# An Antibody Fv Against Peptidyl-tRNA Hydrolase

Target, peptidyl-tRNA hydrolase from Parachela: MSAAQRGLYPTSDFVPKAECLRELTGMGFDQETCIQALFYTGNNNTDAAVSWVFDNQGMSPQVGGMLRAGNPAGDWGGIVADGECKMVIVVNSALKMSPGKIAAQSAHAAIGAYRMIWESDGSAGNEQKSWLRKWEMDGETTIVLSGDDAPHLESLEQRAKDRGLVVLIVSDAGRTEVASGAKTALCIFGEKDKVDSITRSLQVFR

Starting antibody, heavy and light chains, each numbered sequentially: VH: QVQLLESGAELARPGASVKLSCKASGYTFTDYDMQWVRQRPGQGLEWIGAINPEYGITRYSQKFKGKATLTADTSSSTASMQLSSLASEDSAVYYCARLSDTKHYWGQGTSVTVSS VL: DIQMTQSPSSLSASLGGKVTITCKANQDILSELAWYQHKPGKGPRLLIYYAKFLKSGISSRFSGSGSGRDYSFSISNLEPEDAATYYCLQEEDFPLTFGGGTKLEIK

Predicted complex (target, then binder):
């Protein structure tokens, strides 16, 4: 994925303690091995992580996902996605919208994306619905991030489209404090790793 | 208001080491990778490597493994690059840069001259 | 590693004219490409990101296009201040890699 946009982060949600990682890599161990060692030994003790590396050389290369046998209760034939799913809303910070306007535009983005998924057809639409079911089951994780301006939102929209994610950009009709047709908010939805690869460098909106 | 301020010019003898610094201001230092790029006289731009200041995770171009060592000091918002075993081909201008979003920022460049 | 082949290495053009510079990758870089202007004594200046999006404050005389492995950059209505060296940068995967550069002279 986009290395420059994503940056140098762990490949999972695990966050290695920087001092420990620096010590381990300074000893000559491979960086990916060091991250795993810290994960399995509690992320706070370089000596434990070193012992783990020596005890576990040639470590397991992957953790396979498993689809559940059948769907969760109440789903009338829909498949639930195997991996985590995430919704991100990117707000156009250049417009300097009021909190109420931001809330309304964010709601429009989320509802619009949700509607697009349920109106979609074919195998692509079925996959998107499977993401939605997983996201709903897991607590509807939603993050609001800051985008710079309209071109930035449009570039994020295009990246999301190019990666097969659900995306909706909201334009204001000019009824309030922003110019007519202004790009106010962007919703990106789908598999967590793909969404993160596009949005990880963005700041949380305040 | 984002600024990357690099350390001053370096003159070194072959075989020595130098440490270049890049002080960041105007943004949260730990939120973005710091990149390092060089340009030898009459040559193009070459990416050296990057560091994530929060986690200490680094990546290097193969050419610079063993030559460059990247570190970051979060208390002073300063990224550093040590160049070891200097040779005449290491004479160049070295840039630090933040390249992780649409707002790319570059230091002014640090000249390193290796001469006997 | 991703290799970027930029051409031409230099070119000369007249005021008011148009130039086009290309970059080719040895693998699909998914439009993760930036275009930079670099003048002596200054840091590189971002012009275009994600292959075709113009950086805020950059003249619309600059444009970018392409996808997959093949990318183009154009400057129309050339002005004297456009004399510089131009670089593409692929951002799809580490190590990040620049094209070889194109030195543009205005006559």
């Amino acid at each position: 994925m986009s290395a420059a946009q994503r940056g140098l982060y762990p490949t999972s949600d695990f966050v290695p303690k920087a001092e420990c990682l620096r010590e381990l890599t300074g000893m000559g161990f491979d960086q990916e091995t060091c991250i795993q060692a810290l994960f399995y030994t509690g992320n706070n003790n370089t000596d434990a992580a070193v012992s783990w590396v020596f005890d576990n050389q040639g470590m397991s290369p992957q953790v396979g996902g498993m689809l559940r046998a059948g769907n969760p209760a109440g789903d009338w034939g829909g498949i639930v996605a195997d991996g985590e799913c995430k919704m991100v809303i990117v707000v156009n910070s250049a417009l300097k919208m009021s909190p109420g306007k931001i809330a309304a535009q964010s709601a429009h983005a989320a509802i619009g994306a949700y509607r697009m998924i349920w109106e979609s057809d074919g195998s692509a639409g079925n996959e998107q619905k499977s993401w939605l079911r997983k996201w709903e089951m897991d607590g509807e994780t939603t993050i609001v991030l800051s985008g710079d301006d309209a071109p930035h939102l449009e570039s994020l929209e295009q990246r999301a489209k190019d990666r097969g994610l659900v995306v909706l950009i909201v334009s204001d009709a000019g009824r309030t404090e922003v110019a007519s047709g202004a790009k106010t908010a962007l919703c990106i939805f789908g598999e967590k790793d793909k969404v993160d690869s596009i949005t990880r460098s963005l700041q949380v909106f305040r | 208001q984002v600024q990357l301020l690099e350390s001053g010019a370096e003159l070194a003898r072959p075989g020595a080491s130098v440490k270049l610094s890049c002080k960041a201001s105007g943004y949260t230092f730990t939120d973005y990778d710091m990149q390092w790029v060089r340009q030898r006289p009459g040559q193009g731009l070459e990416w050296i490597g990057a560091i994530n200041p929060e986690y200490g995770i680094t990546r290097y171009s193969q050419k610079f493994k063993g030559k460059a060592t990247l570190t970051a000091d979060t208390s002073s918002s300063t990224a550093s690059m040590q160049l070891s075993s200097l040779a005449s081909e290491d004479s160049a201008v070295y840039y630090c840069a933040r390249l992780s979003d649409t707002k790319h920022y570059w230091g002014q460049g640090t000249s390193v001259t290796v001469s006997s | 590693d991703i290799q970027m082949t930029q051409s031409p290495s230099s070119l000369s053009a007249s005021l008011g004219g148009k130039v086009t510079i290309t970059c080719k990758a040895n693998q699909d870089i998914l439009s993760e490409l930036a275009w930079y202007q670099h003048k002596p004594g200054k840091g590189p200046r971002l012009l275009i990101y994600y292959a075709k999006f113009l950086k805020s404050g950059i003249s619309s005389r600059f444009s970018g296009s392409g996808s997959g492995r093949d990318y183009s950059f154009s400057i129309s209505n050339l002005e004297p201040e456009d004399a510089a060296t131009y670089y593409c940068l692929q951002e799809e995967d580490f190590p990040l890699t620049f094209g070889g550069g194109t030195k543009l002279e205005i006559k």

The structures and binding effects described here are all computed predictions; none has been measured in a laboratory.

## The light-chain face: CDR-L3, residue 49 and CDR-L2

Trial 1 makes the light-chain mutation E92Y in CDR-L3, and it is predicted to be damaging. E92 packs against the target's M1 and its side chain hydrogen-bonds to the M1 backbone, while its own backbone pairs with A3. The tyrosine cannot be placed reliably, so its contacts are unknown. A likely factor is the loss of a charged, hydrogen-bonding side chain beside M1. The starting design remains the current lead.

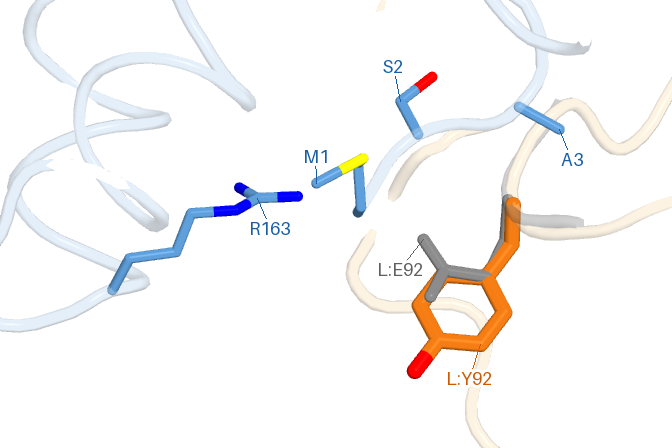
Light-chain E92Y, with the old side chain in gray, the new one in orange, and target residues M1, S2, A3 and R163 in blue. Throughout, dashed lines are the polar contacts of just the one model drawn; the discussion ignores those that don't recur across predictions.

Trial 2 tests light-chain Y49W, at a framework position next to CDR-L2. The prediction is strongly damaging. Y49 packs on the target's S155, and the model gives no dependable placement for the tryptophan. Tryptophan is bulkier and lacks tyrosine's hydroxyl, so poor fit is a plausible cause, though not one the model shows directly. The current lead is unchanged.

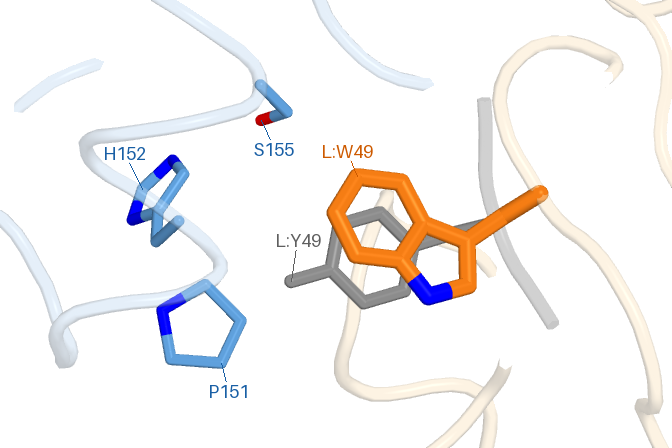
Light-chain Y49W near target residues P151, H152 and S155.

In trial 3, light-chain Y50R alters CDR-L2 and is expected to be strongly damaging. Y50 packs on the target's Q158 and R159 and hydrogen-bonds to D162 and R163, so one side chain serves four residues. Where the arginine would settle is unclear. It removes the aromatic ring and the hydroxyl together, which probably costs much of that shared contact. Y50 stays in the current lead.

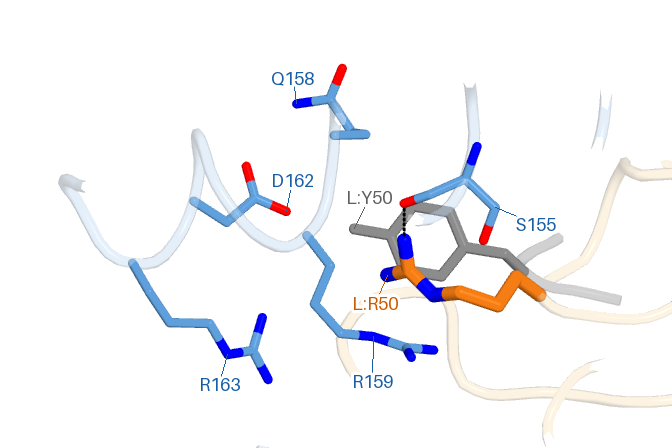
Light-chain Y50R near target residues S155, Q158, R159, D162 and R163.

Trial 4 introduces light-chain D93F in CDR-L3, a mutation predicted to be damaging. D93 makes only marginal contact with the target's A3, so little direct binding is there to lose. The phenylalanine has no trustworthy modelled position, and the contacts do not explain the result. D93 is kept.

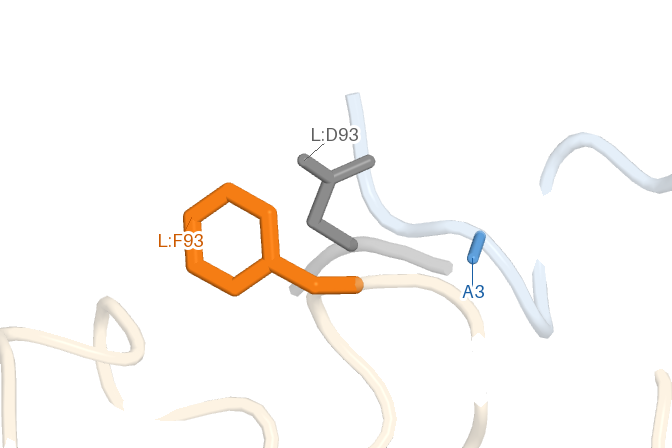
Light-chain D93F near target residue A3.

## Heavy-chain CDR-H2 and the tip of CDR-H3

Trial 5 makes the heavy-chain mutation R59T in CDR-H2, which is predicted to be tolerated, with essentially no change. Both R59 and T59 pack on the target's L8. Elsewhere, heavy-chain K103 stops packing on D148. The shared L8 contact fits the neutral result and suggests that the arginine's charge matters little here. With no gain to carry forward, R59 remains in the current lead.

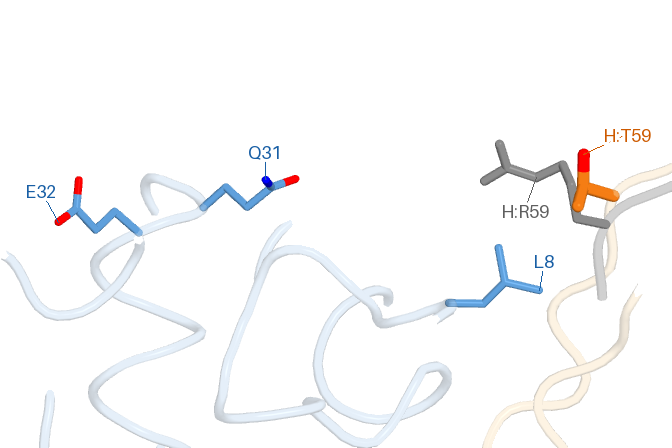
Heavy-chain R59T near target residues L8, Q31 and E32.

Trial 6 turns to CDR-H3 with heavy-chain T102P, and the mutation is predicted to be advantageous. T102 hydrogen-bonds to the target's D148 and packs on H152; P102 gives up the hydrogen bond but packs on both. Nearby, the L99 backbone gains a hydrogen bond to Q5, and D101 both hydrogen-bonds to Q5 and packs on it, while K103 loses its packing on D148. The added Q5 contacts may contribute to the gain. P102 enters the current lead.

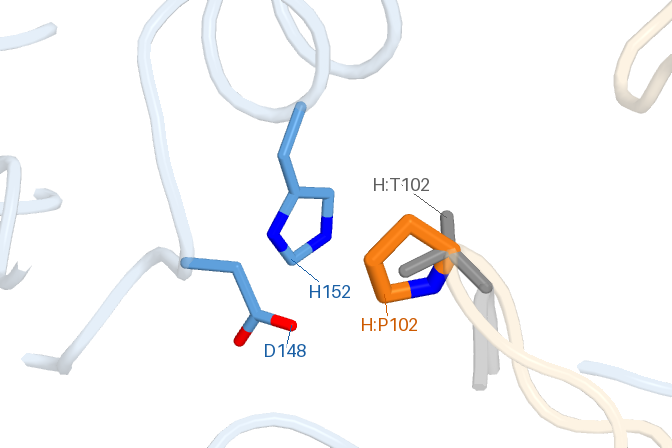
Heavy-chain T102P near target residues D148 and H152.

Trial 7 replaces that proline through heavy-chain P102A, with a strongly damaging prediction. P102 packs on the target's D148 and H152, but the alanine variant yields no interface model that can be trusted. Alanine is smaller, so it probably fills this contact less well. P102 stays.

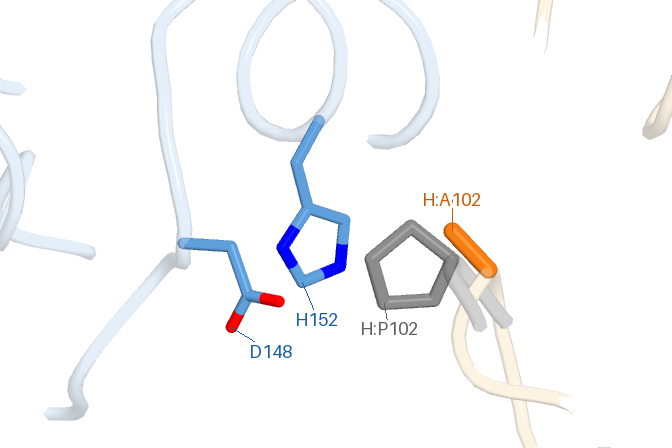
Heavy-chain P102A, laid onto the earlier design's pose, near target residues D148 and H152.

## CDR-L2, CDR-H3 and the target's N-terminus

Trial 8 makes light-chain Y50N, and the mutation is predicted to be strongly damaging. Tyrosine's packing on the target's Q158 and R159 and its hydrogen bonds to D162 and R163 all disappear; N50 packs on S155 instead. Light-chain Y49 gains a hydrogen bond to the H152 backbone, and F53 trades packing on Q158 for packing on P151. Asparagine is polar but small and not aromatic, so it probably cannot replace the tyrosine's reach. The current lead keeps Y50.

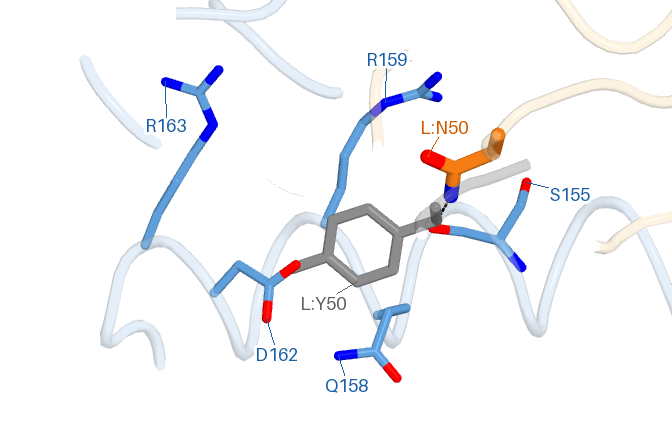
Light-chain Y50N near target residues S155, Q158, R159, D162 and R163.

Heavy-chain D101E, in CDR-H3, is the mutation in trial 9, and it is predicted to be strongly damaging. D101 contacts the target's Q5 through a backbone hydrogen bond, a side-chain hydrogen bond and packing, and forms a salt bridge with R159. E101 keeps only the salt bridge, although the light-chain E91 backbone gains a hydrogen bond to S2. Since the charge is the same, the longer side chain is the likely source of the trouble. D101 is retained.

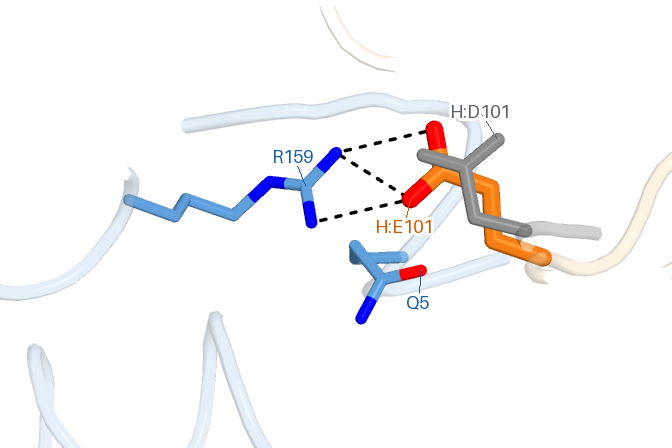
Heavy-chain D101E near target residues Q5 and R159.

Trial 10 combines heavy-chain S100V + light-chain E32D, and the pair is predicted to be advantageous. S100 scarcely meets the target's Q5, whereas V100 packs on S201. D32 keeps the hydrogen bond to S2 and the salt bridges with R159 and R163 that E32 makes, but not the packing on S2. Light-chain L30 now packs on R163, and E92 gains hydrogen bonds to S2 through both its backbone and its side chain. Heavy-chain D101 loses its side-chain hydrogen bond to Q5. Nothing here separates the two contributions. Both mutations join the current lead.

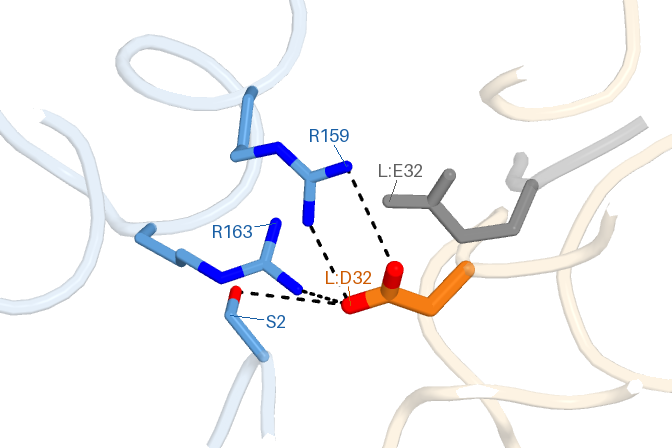
Light-chain E32D near target residues S2, R159 and R163.

In trial 11, light-chain E91L changes CDR-L3 and is predicted to be advantageous. E91 and L91 share backbone pairing with the target's A3 and A4 and packing on A4, but leucine gives up the hydrogen bond to Q5. Three heavy-chain contacts also go: the L99 backbone hydrogen bond to Q5, V100 packing on S201 and D101 packing on Q5. The gain therefore comes despite fewer listed contacts; a nonpolar side chain may simply suit A4 better than a charged one. L91 is carried forward.

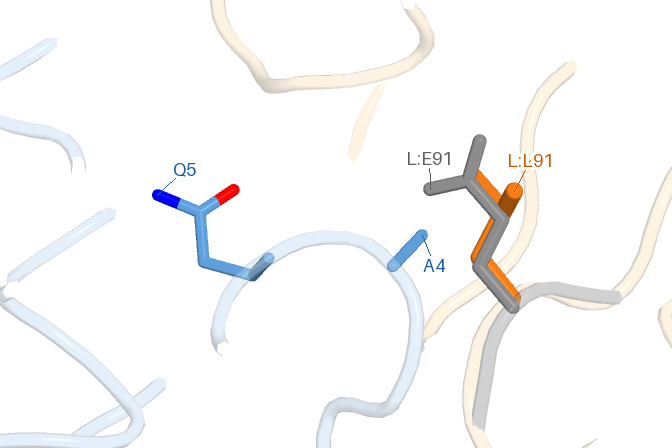
Light-chain E91L near target residues A4 and Q5.

## CDR-L1 and its neighbors

Trial 12 makes light-chain S31T in CDR-L1, a mutation predicted to be damaging. S31 lies at the fringe of the target's D162, while T31 hydrogen-bonds to it, and heavy-chain D101 regains packing on Q5. Those are apparent gains, so the contacts leave the result unexplained. S31 remains.

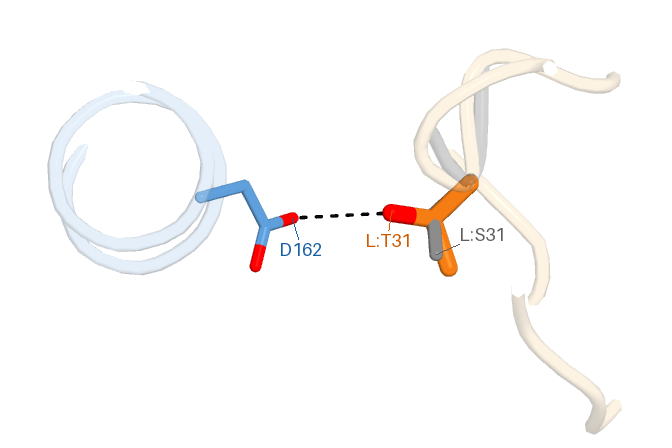
Light-chain S31T near target residue D162.

Trial 13 pairs heavy-chain Y55R + light-chain D32N, and together they are predicted to be strongly damaging. Y55, in CDR-H2, packs on the target's Y9 and P10; R55 instead contacts N56 and sits near the like-charged R200. D32 has a salt bridge with R159, while N32 only grazes Q62, R159 and R163. The whole binding pose shifts, so neither mutation can be blamed separately. The current lead stands.

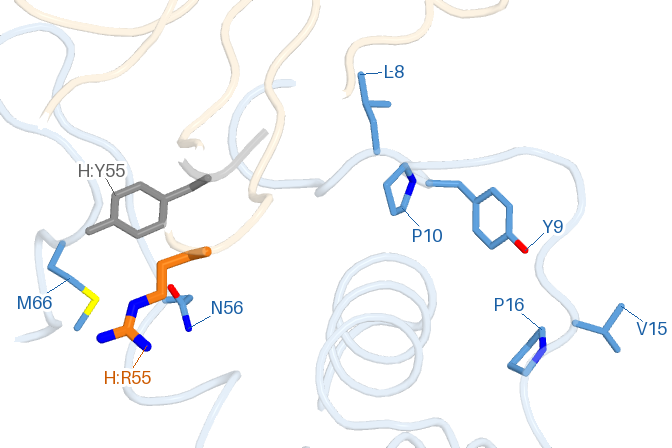
Heavy-chain Y55R near target residues L8, Y9, P10, V15, P16, N56 and M66.

Trial 14 joins light-chain D32N + S56Y, another combination predicted to be strongly damaging. N32 exchanges the salt bridge with the target's R159 for hydrogen bonds to S2 and R159, plus packing on S2. Residue 56, in CDR-L2, stays marginal to D149 with either side chain. Light-chain L30 loses its packing on R163, and E92 loses its hydrogen bonds to S2, though the L91 backbone gains one there. Loss of negative charge beside R159 may contribute, but the effect of S56Y is not isolated. Neither mutation is kept.

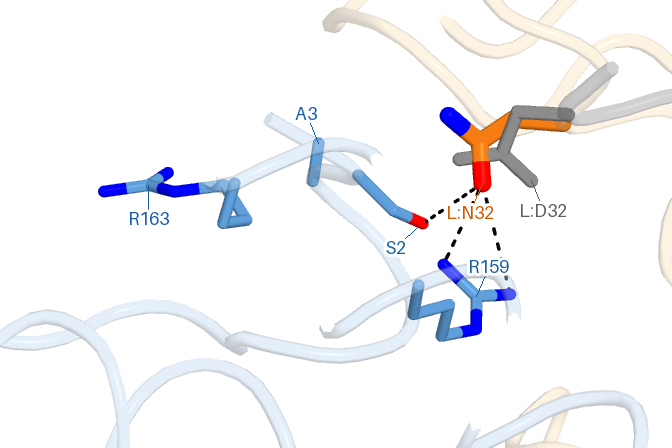
Light-chain D32N near target residues S2, A3, R159 and R163.

Trial 15 tests light-chain L30D in CDR-L1, with a strongly damaging prediction. L30 packs on the target's R163, but D30 only skims D162 and R163. E92 again loses its hydrogen bonds to S2, while D32 gains a hydrogen bond and packing there and heavy-chain D101 packs on Q5. The shorter, charged aspartate probably cannot replace leucine's nonpolar packing, and it also lies near the like-charged D162. L30 stays in the current lead.

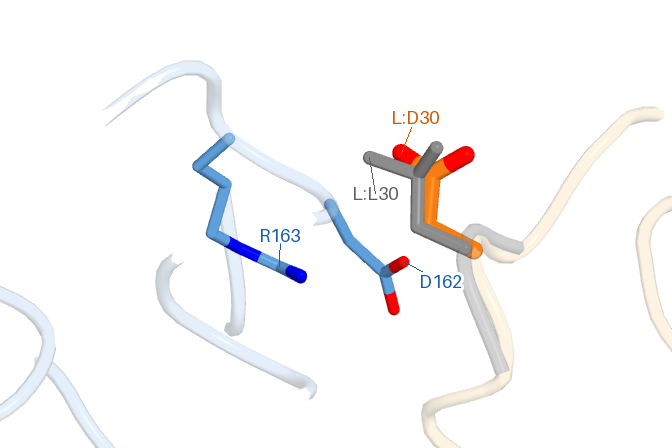
Light-chain L30D near target residues D162 and R163.

## The heavy-chain side: CDR-H1 and CDR-H3

Trial 16 makes heavy-chain D31N in CDR-H1, and the mutation is predicted to be tolerated, leaving binding about level. Both the aspartate and the asparagine lie at the edge of the target's Q203. With so little contact, removing the charge would be expected to matter little. D31 is kept.

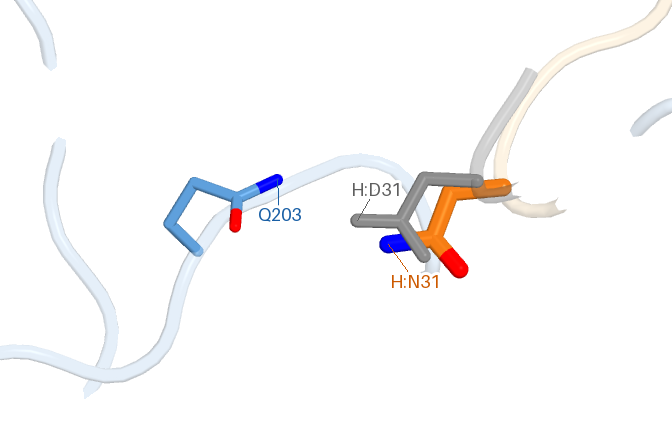
Heavy-chain D31N near target residue Q203.

Trial 17 makes heavy-chain P102V, which is predicted to be damaging. P102 packs on the target's D148 and H152; V102 holds only H152. Heavy-chain D101 gains hydrogen bonds to Q5 and H152 and packing on Q5, but loses its salt bridge with R159, and light-chain Y49 loses its hydrogen bond to the H152 backbone. Valine is also nonpolar, so polarity alone does not account for the proline's advantage; the lost D148 packing and salt bridge may. P102 remains.

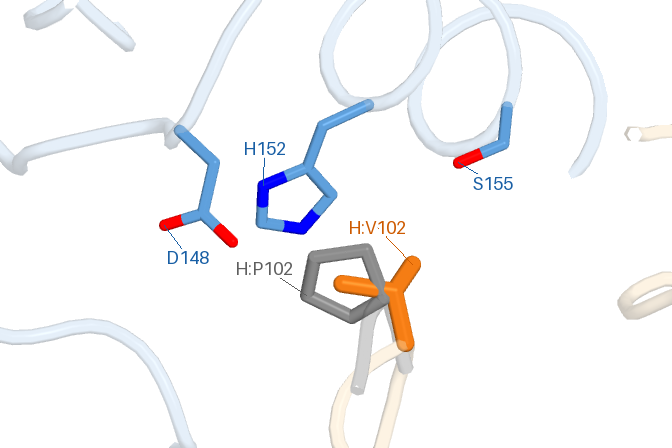
Heavy-chain P102V near target residues D148, H152 and S155.

The overall best design is the one reached in trial 11. It carries heavy-chain S100V + T102P and light-chain E32D + E91L, and is predicted to be a large improvement on the start.

Final design: VH: QVQLLESGAELARPGASVKLSCKASGYTFTDYDMQWVRQRPGQGLEWIGAINPEYGITRYSQKFKGKATLTADTSSSTASMQLSSLASEDSAVYYCARLVDPKHYWGQGTSVTVSS VL: DIQMTQSPSSLSASLGGKVTITCKANQDILSDLAWYQHKPGKGPRLLIYYAKFLKSGISSRFSGSGSGRDYSFSISNLEPEDAATYYCLQLEDFPLTFGGGTKLEIK

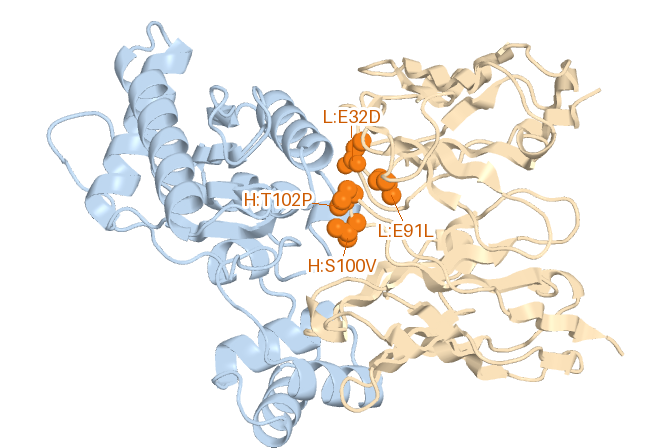
The whole final complex, with the target in pale blue, the binder in pale orange, and the side chains that differ from the start as orange spheres.

## What this target wants from a binder

On the target's 158–163 stretch, the predictions favor a tyrosine at light-chain 50, because arginine and asparagine both do badly there. They also favor tyrosine over tryptophan at light-chain 49, and a nonpolar leucine rather than aspartate at light-chain 30, against R163. An acidic residue at light-chain 32 suits R159, but D32N was only tried alongside other mutations, so that lesson is provisional.

At the target's N-terminus, the predictions favor leucine over glutamate at light-chain 91, beside A4, and glutamate over tyrosine at 92, near M1 and S2. Phenylalanine at 93 and threonine at 31 are best avoided, even though the contacts do not say why.

In CDR-H3, proline at 102 is favored over threonine, alanine and valine, and aspartate at 101 over the longer glutamate. Valine at 100 is supported only as part of a pair. Heavy-chain Y55 packs well in the model, but its replacement was never tested alone. Heavy-chain 31 and 59 look more permissive, at least for the single substitution tried at each.

The broader lesson is to match charge, size and polarity to each patch rather than count contacts: E91L is predicted to help while losing several, and S31T to hurt while gaining some.